# Substitutions in a nanobody designed against a DUF3303 protein

The starting design is a 122-residue nanobody whose three CDR loops sit against a mostly helical face of a DUF3303 domain-containing protein from Flavobacteriales. All structures and binding effects described here are predicted by computation rather than measured in a laboratory.

Target sequence: MNRRIKLLWDFRGPAAKETAKHHAIHLKDFVKKEALALDIVGSNDLSEFHSVAFMVVEESMMIQIRDALLPHRGEVYVE

Starting nanobody: QVQLQESGGGLVQAGGSLRLSCAASGTGFIIDEMGWYRQAPGKERELVASITILGRTKYADSVKGRFTISRDNAKNTVYLQMNSLKPEDTAVYYCAVDSRLSPYSTGPRRYWGQGTQVTVSS

Co-folded model of the target and the binder:
Amino acid sequence: MNRRIKLLWDFRGPAAKETAKHHAIHLKDFVKKEALALDIVGSNDLSEFHSVAFMVVEESMMIQIRDALLPHRGEVYVE
Amino acid sequence: QVQLQESGGGLVQAGGSLRLSCAASGTGFIIDEMGWYRQAPGKERELVASITILGRTKYADSVKGRFTISRDNAKNTVYLQMNSLKPEDTAVYYCAVDSRLSPYSTGPRRYWGQGTQVTVSS
């Protein structure tokens, strides 16, 4: 019974979209380098000047990854 | 900008041990991979050991079982414990770090230390 947590990075301003996309690329590299089981990573535009990058992790890894990568927030991931 | 401070090299007899340290300092960065490379005279620089932020390690075949890499993420410091040293381990050892996980970083992806000499006498 392992919940999945969506870790989120918020980017604001005129470069938000490009910054979120670039961070998502780095998050994909992190998943590969650390051989994580979940590969659910990406970016979304929430408004013209607000975009997010995200990475979904198993709850058991959440604290360790949170402390390593310093996301801004997290929410329960429901597929 | 990331600055690297290496220490722990020196002269040691074969069979001896040394412990290398490399502290990374600076602001606004996340160090995702740290490692040690070495270069002997007339040879190319080669990876000795690396460690990821979550602790996954890689070692050159020539050092497996003798060298141990570790890191302290709170201090951004990487260590190389070198046991059972051989004359073939004589080289300049370089610390390297990768800082790609900082979303606003504008500096280079990889930073290198100045190198520390390890000399193993027979």

Numbering is sequential along each chain, not an antibody scheme. In the binder's CDR1, I30 touches target L69, while D32 and E33 form salt bridges with target K33. CDR2 gathers around target F30 and E34, hydrogen bonding to the latter. CDR3 reaches across target F11, T19, H23 and H26, with binder L101 against target H26, F30 and L69.

Every substitution is in the binder, and each trial is compared with the current lead, initially this design.

## Trial 1: R56E

Binder R56, in CDR2, rests against target E34 and A35. Glutamate here is predicted to be very damaging, leaving no reliable model of the complex. Placing a negative charge beside target E34 probably causes repulsion, so R56 stays.

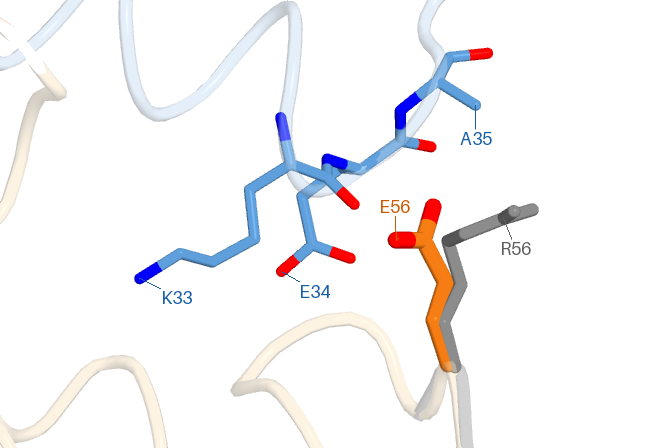
R56E overlaid on the earlier pose near target K33, E34 and A35, with the old side chain gray, the new one orange and target residues blue. Throughout, dashed lines are the polar contacts of just the one model drawn; some don't hold up in repeat predictions, and the text doesn't count them.

## Trial 2: E33L and L54F

Binder E33 pairs with target K33. L54, in CDR2, lies against target F30, E34 and Q64, and its backbone hydrogen bonds to that glutamate. The variant is predicted to bind far worse and has no dependable pose. Leucine cannot form the salt bridge and phenylalanine may be too bulky, so either could be responsible.

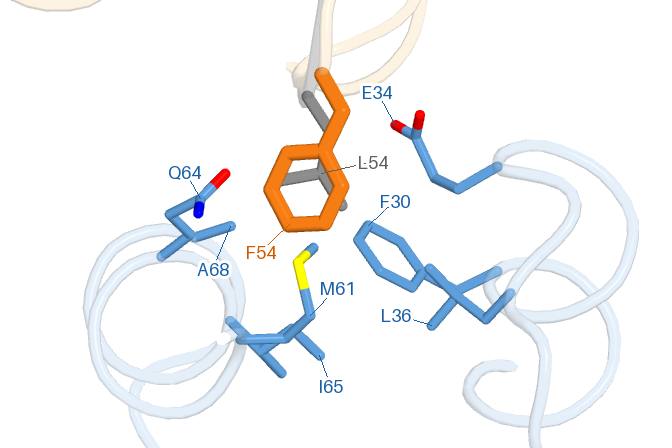
L54F among target F30, E34, M61, Q64 and I65.

## Trial 3: G55V and R56K

In CDR2, G55 grazes target E34, and R56 contacts target E34 and A35. The pair is predicted to be damaging. V55 finds no lasting contact, K56 keeps only target E34, and binder I30 leaves target L69. Lysine may lack arginine's reach, or valine may strain a turn that suits glycine.

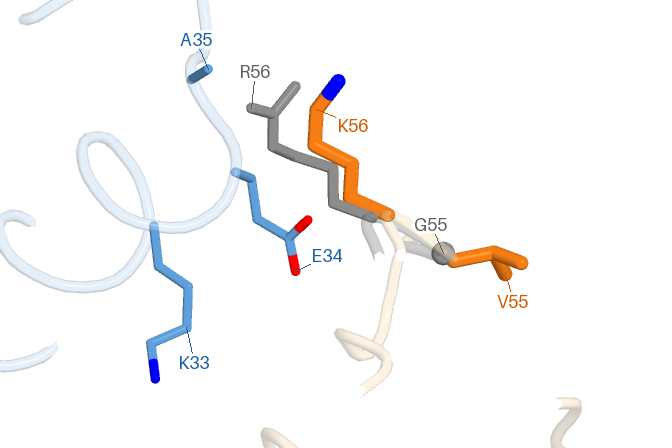
G55V and R56K beside target K33, E34 and A35.

## Trial 4: D32L and R100F

Binder D32 has a salt bridge to target K33, while R100, in CDR3, leans on and hydrogen bonds to target H26. Together, the substitutions are predicted to be advantageous, and the variant becomes the current lead.

L32 now meets target F30 and K33, and F100 spreads over target H23, H26, L27 and L69. Binder D98 also settles against target K33, though R56 loses target A35. Covering this nonpolar surface plausibly outweighs the lost polar bonds, but neither substitution can be credited alone.

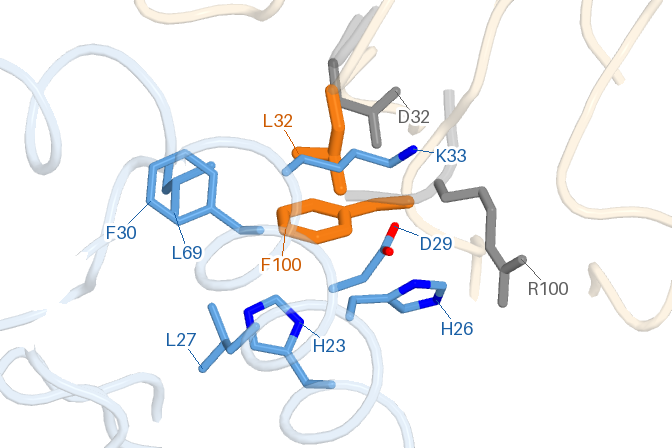
D32L and R100F with target H23, H26, L27, F30, K33 and L69.

## Trial 5: L54T and R109Y

Binder L54 contacts target F30, E34 and Q64, and in the current lead CDR3's R109 forms a salt bridge with target D29. Predicted binding is much worse, with no trustworthy placement. Threonine offers less nonpolar surface than leucine and tyrosine removes the charge pair, and both may contribute.

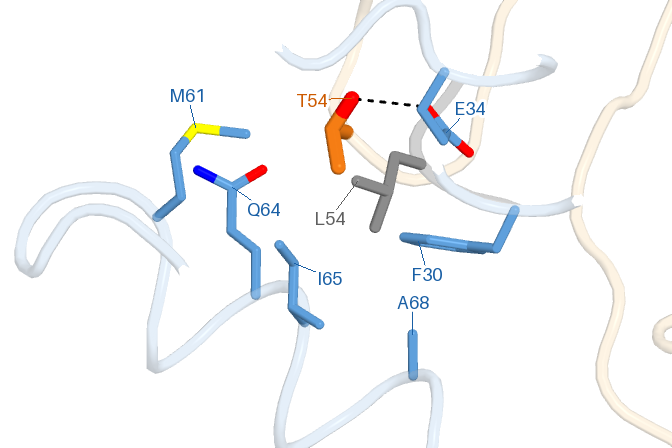
L54T near target F30, E34 and Q64.

## Trial 6: L32V and L54W

Both binder leucines touch target F30, with L32 also meeting target K33 and L54 meeting target E34 and Q64. This combination is predicted to be severely damaging, and the pose becomes uncertain. Valine may fall short on one side of the target's phenylalanine while tryptophan crowds the other.

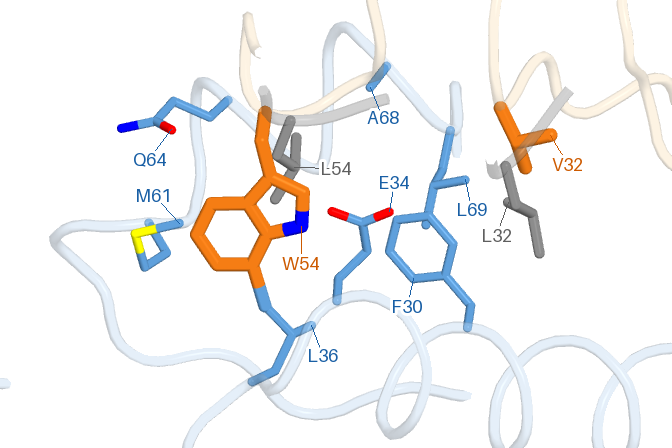
L32V and L54W around target F30, E34, Q64 and L69.

## Trial 7: P103G and P108L

Neither of these CDR3 prolines holds a consistent contact in the current lead. The variant is predicted to bind better, and both substitutions carry forward.

L108 rests on target D29, while G103 only skims target F11 and T19. Binder S105 gains target H22, and T106 gains a backbone hydrogen bond to target H26. In exchange, binder I30 and F100 leave target L69, and R109 loses its salt bridge. Removing the prolines may let the loop resettle along the target helix.

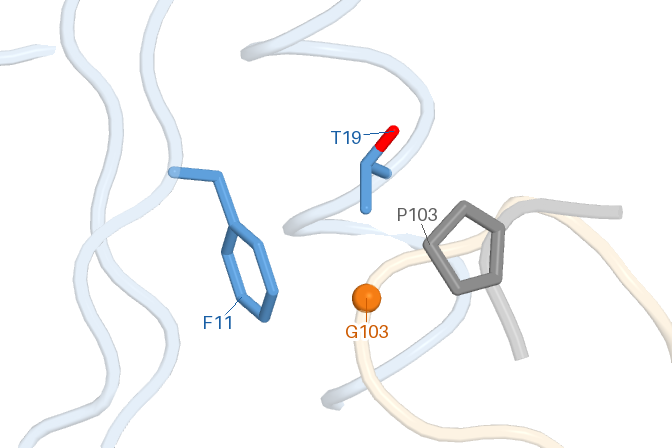
P103G near target F11 and T19, with the old binder overlaid on the new pose.

## Trial 8: L54Y and F100I

Binder L54 still sits by target F30, E34 and Q64, and F100 now lies against target H23 and H26. The prediction is for far worse binding, without a credible pose. Tyrosine may overfill leucine's space, and isoleucine lacks a flat ring to lay against the histidines.

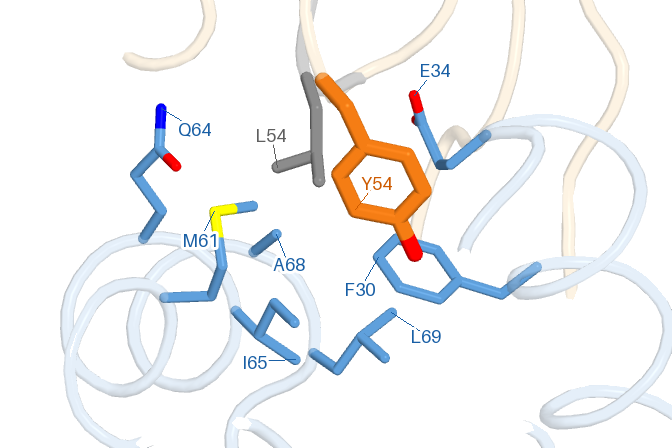
L54Y overlaid on the earlier pose near target F30, E34 and Q64.

## Trial 9: L32K and G107L

Binder L32 touches target D29, F30 and K33, and G107, in CDR3, brushes target H26. These substitutions are predicted to be highly damaging, and no convincing complex emerges. Lysine would put positive charge next to target K33, a plausible cause, though leucine could also disturb the loop.

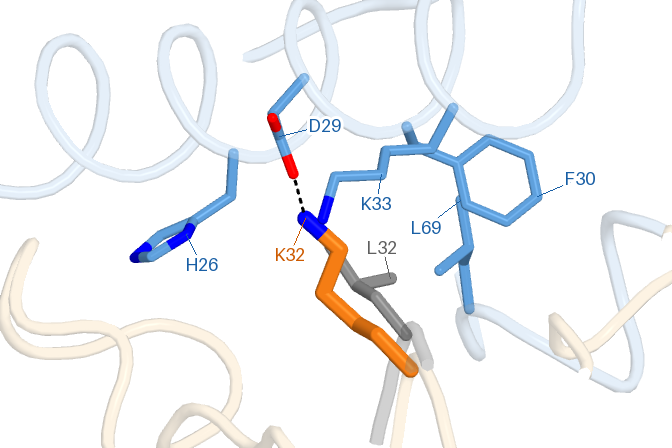
L32K beside target D29, F30 and K33.

## Trial 10: L54K and D98R

Binder L54 adjoins target F30, E34 and Q64, while CDR3's D98 lies against target K33 and forms a salt bridge with it. The variant is predicted to bind much worse and cannot be placed with confidence. Arginine likely turns attraction into repulsion, and lysine brings charge into a partly nonpolar site.

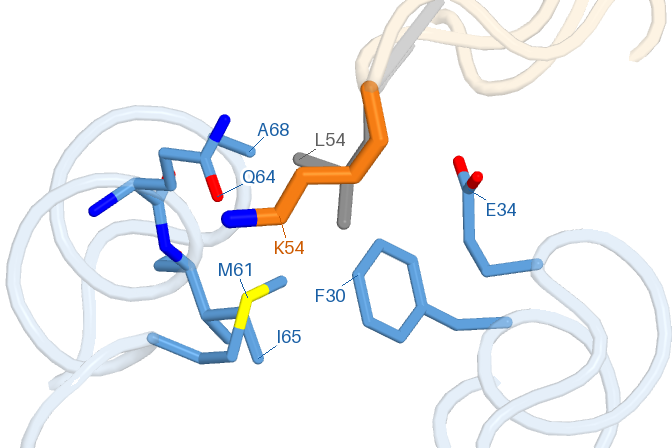
L54K overlaid on the earlier pose near target F30, E34 and Q64.

## Trial 11: E33Y

Binder E33 both touches target K33 and pairs with its charge. Tyrosine alone is predicted to be very damaging, with the binding mode left unresolved. The salt bridge probably matters, which would also fit the result for E33L in trial 2.

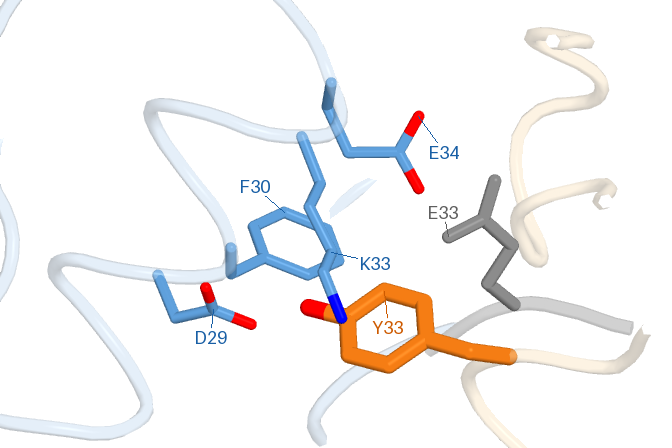
E33Y near target D29, F30, K33 and E34.

## Trial 12: I53R and Y104H

Binder I53 contacts target F30 and A68, with a backbone hydrogen bond to target E34. CDR3's Y104 lightly touches target T19. Binding is predicted to be worse.

R53 keeps the backbone bond and target A68 and adds a hydrogen bond to the backbone of target D67, but loses target F30. H104 just grazes target H22. The new polar bond may not repay the lost nonpolar contact, although Y104H could share the blame.

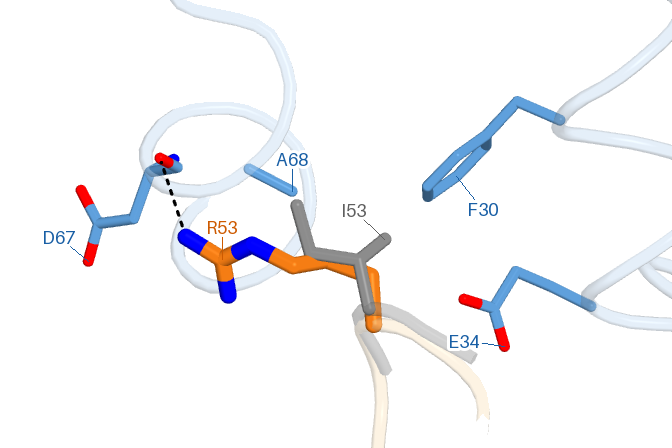
I53R with target F30, E34, D67 and A68.

## Trial 13: L32I and I53V

Binder L32 meets target D29, F30 and K33, while I53 meets target F30 and A68. These conservative substitutions are predicted to be strongly damaging.

V53 keeps the same partners, but I32 misses target D29, and binder D98 loses its salt bridge to target K33. Binder I30 regains target L69, and T106 adds a backbone hydrogen bond to target H22. The lost salt bridge may matter, but these mixed changes do not fully explain so large a drop.

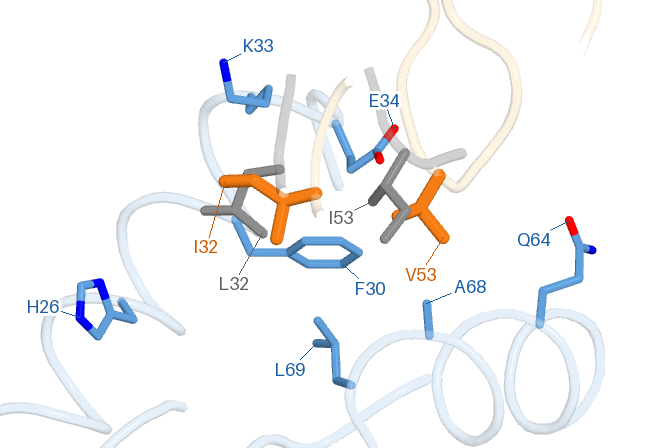
L32I and I53V near target F30, K33, E34 and A68.

## Trial 14: F100T and G107L

Binder F100 covers target H23 and H26, and G107 has a glancing contact with the latter. The variant is predicted to bind far worse.

T100 retains only target H26, and L107 has no stable partner. Binder T106 trades its backbone bond to target H26 for contact with target H22 and I25, while S105 loses target H22 and T52 loses target K33. Either substitution could have shifted CDR3.

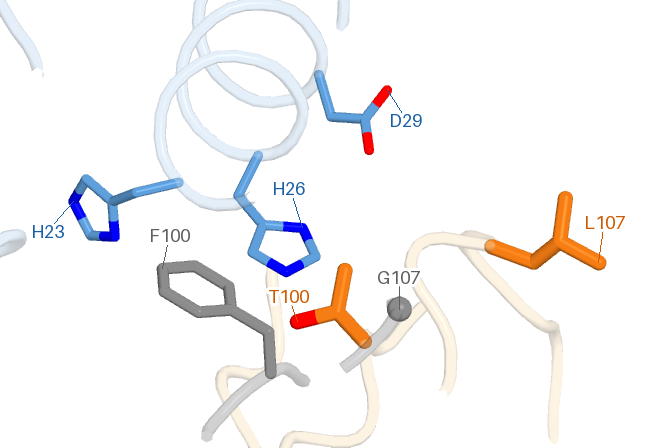
F100T and G107L beside target H23, H26 and D29.

## Trial 15: T52S

Binder T52, in CDR2, rests against target K33 and E34 and hydrogen bonds to the glutamate. Serine is predicted to be damaging. It keeps the hydrogen bond but loses the close fit against both residues, suggesting that threonine's methyl group contributes.

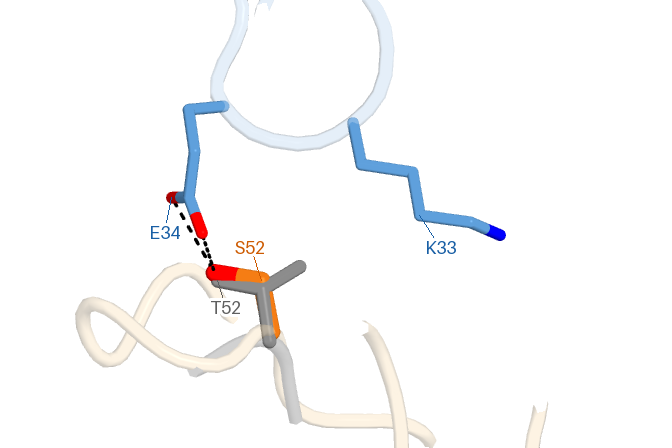
T52S next to target K33 and E34.

## Trial 16: G107P

Binder G107 makes only faint contact with target H26. Proline is predicted to be advantageous, making this variant the current lead. P107 merely brushes target H22 and H26, but neighboring binder T106 gains a backbone hydrogen bond to target H22. Proline probably steadies a useful loop shape, which leucine would not do.

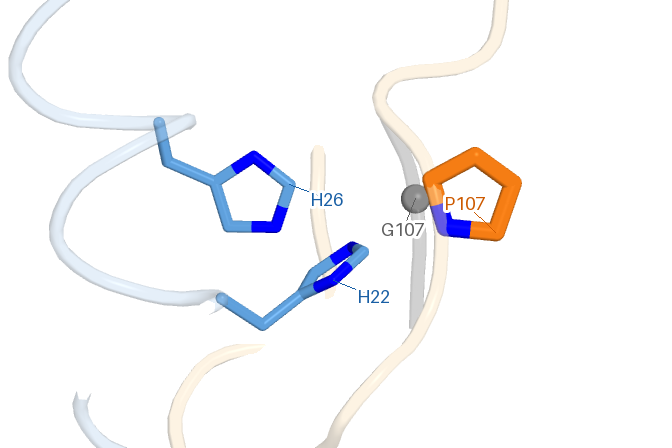
G107P near target H22 and H26.

## The resulting design

The best design carries D32L, R100F, P103G, G107P and P108L. It is predicted to bind far better than the start, with a confidently modelled interface.

Final nanobody: QVQLQESGGGLVQAGGSLRLSCAASGTGFIILEMGWYRQAPGKERELVASITILGRTKYADSVKGRFTISRDNAKNTVYLQMNSLKPEDTAVYYCAVDSFLSGYSTPLRRYWGQGTQVTVSS

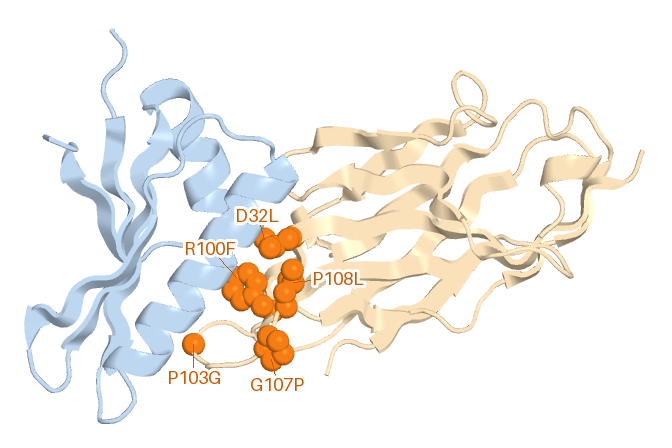
The final complex, with the target pale blue, the binder pale orange and the substituted side chains as orange spheres.

## What this target wants from a binder

Around target F30, the predictions favor aliphatic side chains of particular shapes: binder L32, I53 and L54. Every variant replacing L54 is predicted to bind far worse, although each also carries another substitution.

They favor acidic residues at binder positions 33 and 98, facing target K33. Target E34 is best served by binder T52, the CDR2 backbone and a neighboring R56. Along the helix bearing target H22, H23 and H26, they favor an aromatic ring at binder position 100 and a CDR3 shaped by G103, P107 and L108, which lets T106 make backbone hydrogen bonds to target H22 and H26.

The predictions argue against adding positive charge near target K33, although the final design does leave binder R110 close to it. They also disfavor negative charge beside target E34, resizing the side chains around target F30, and trimming binder T52 to serine.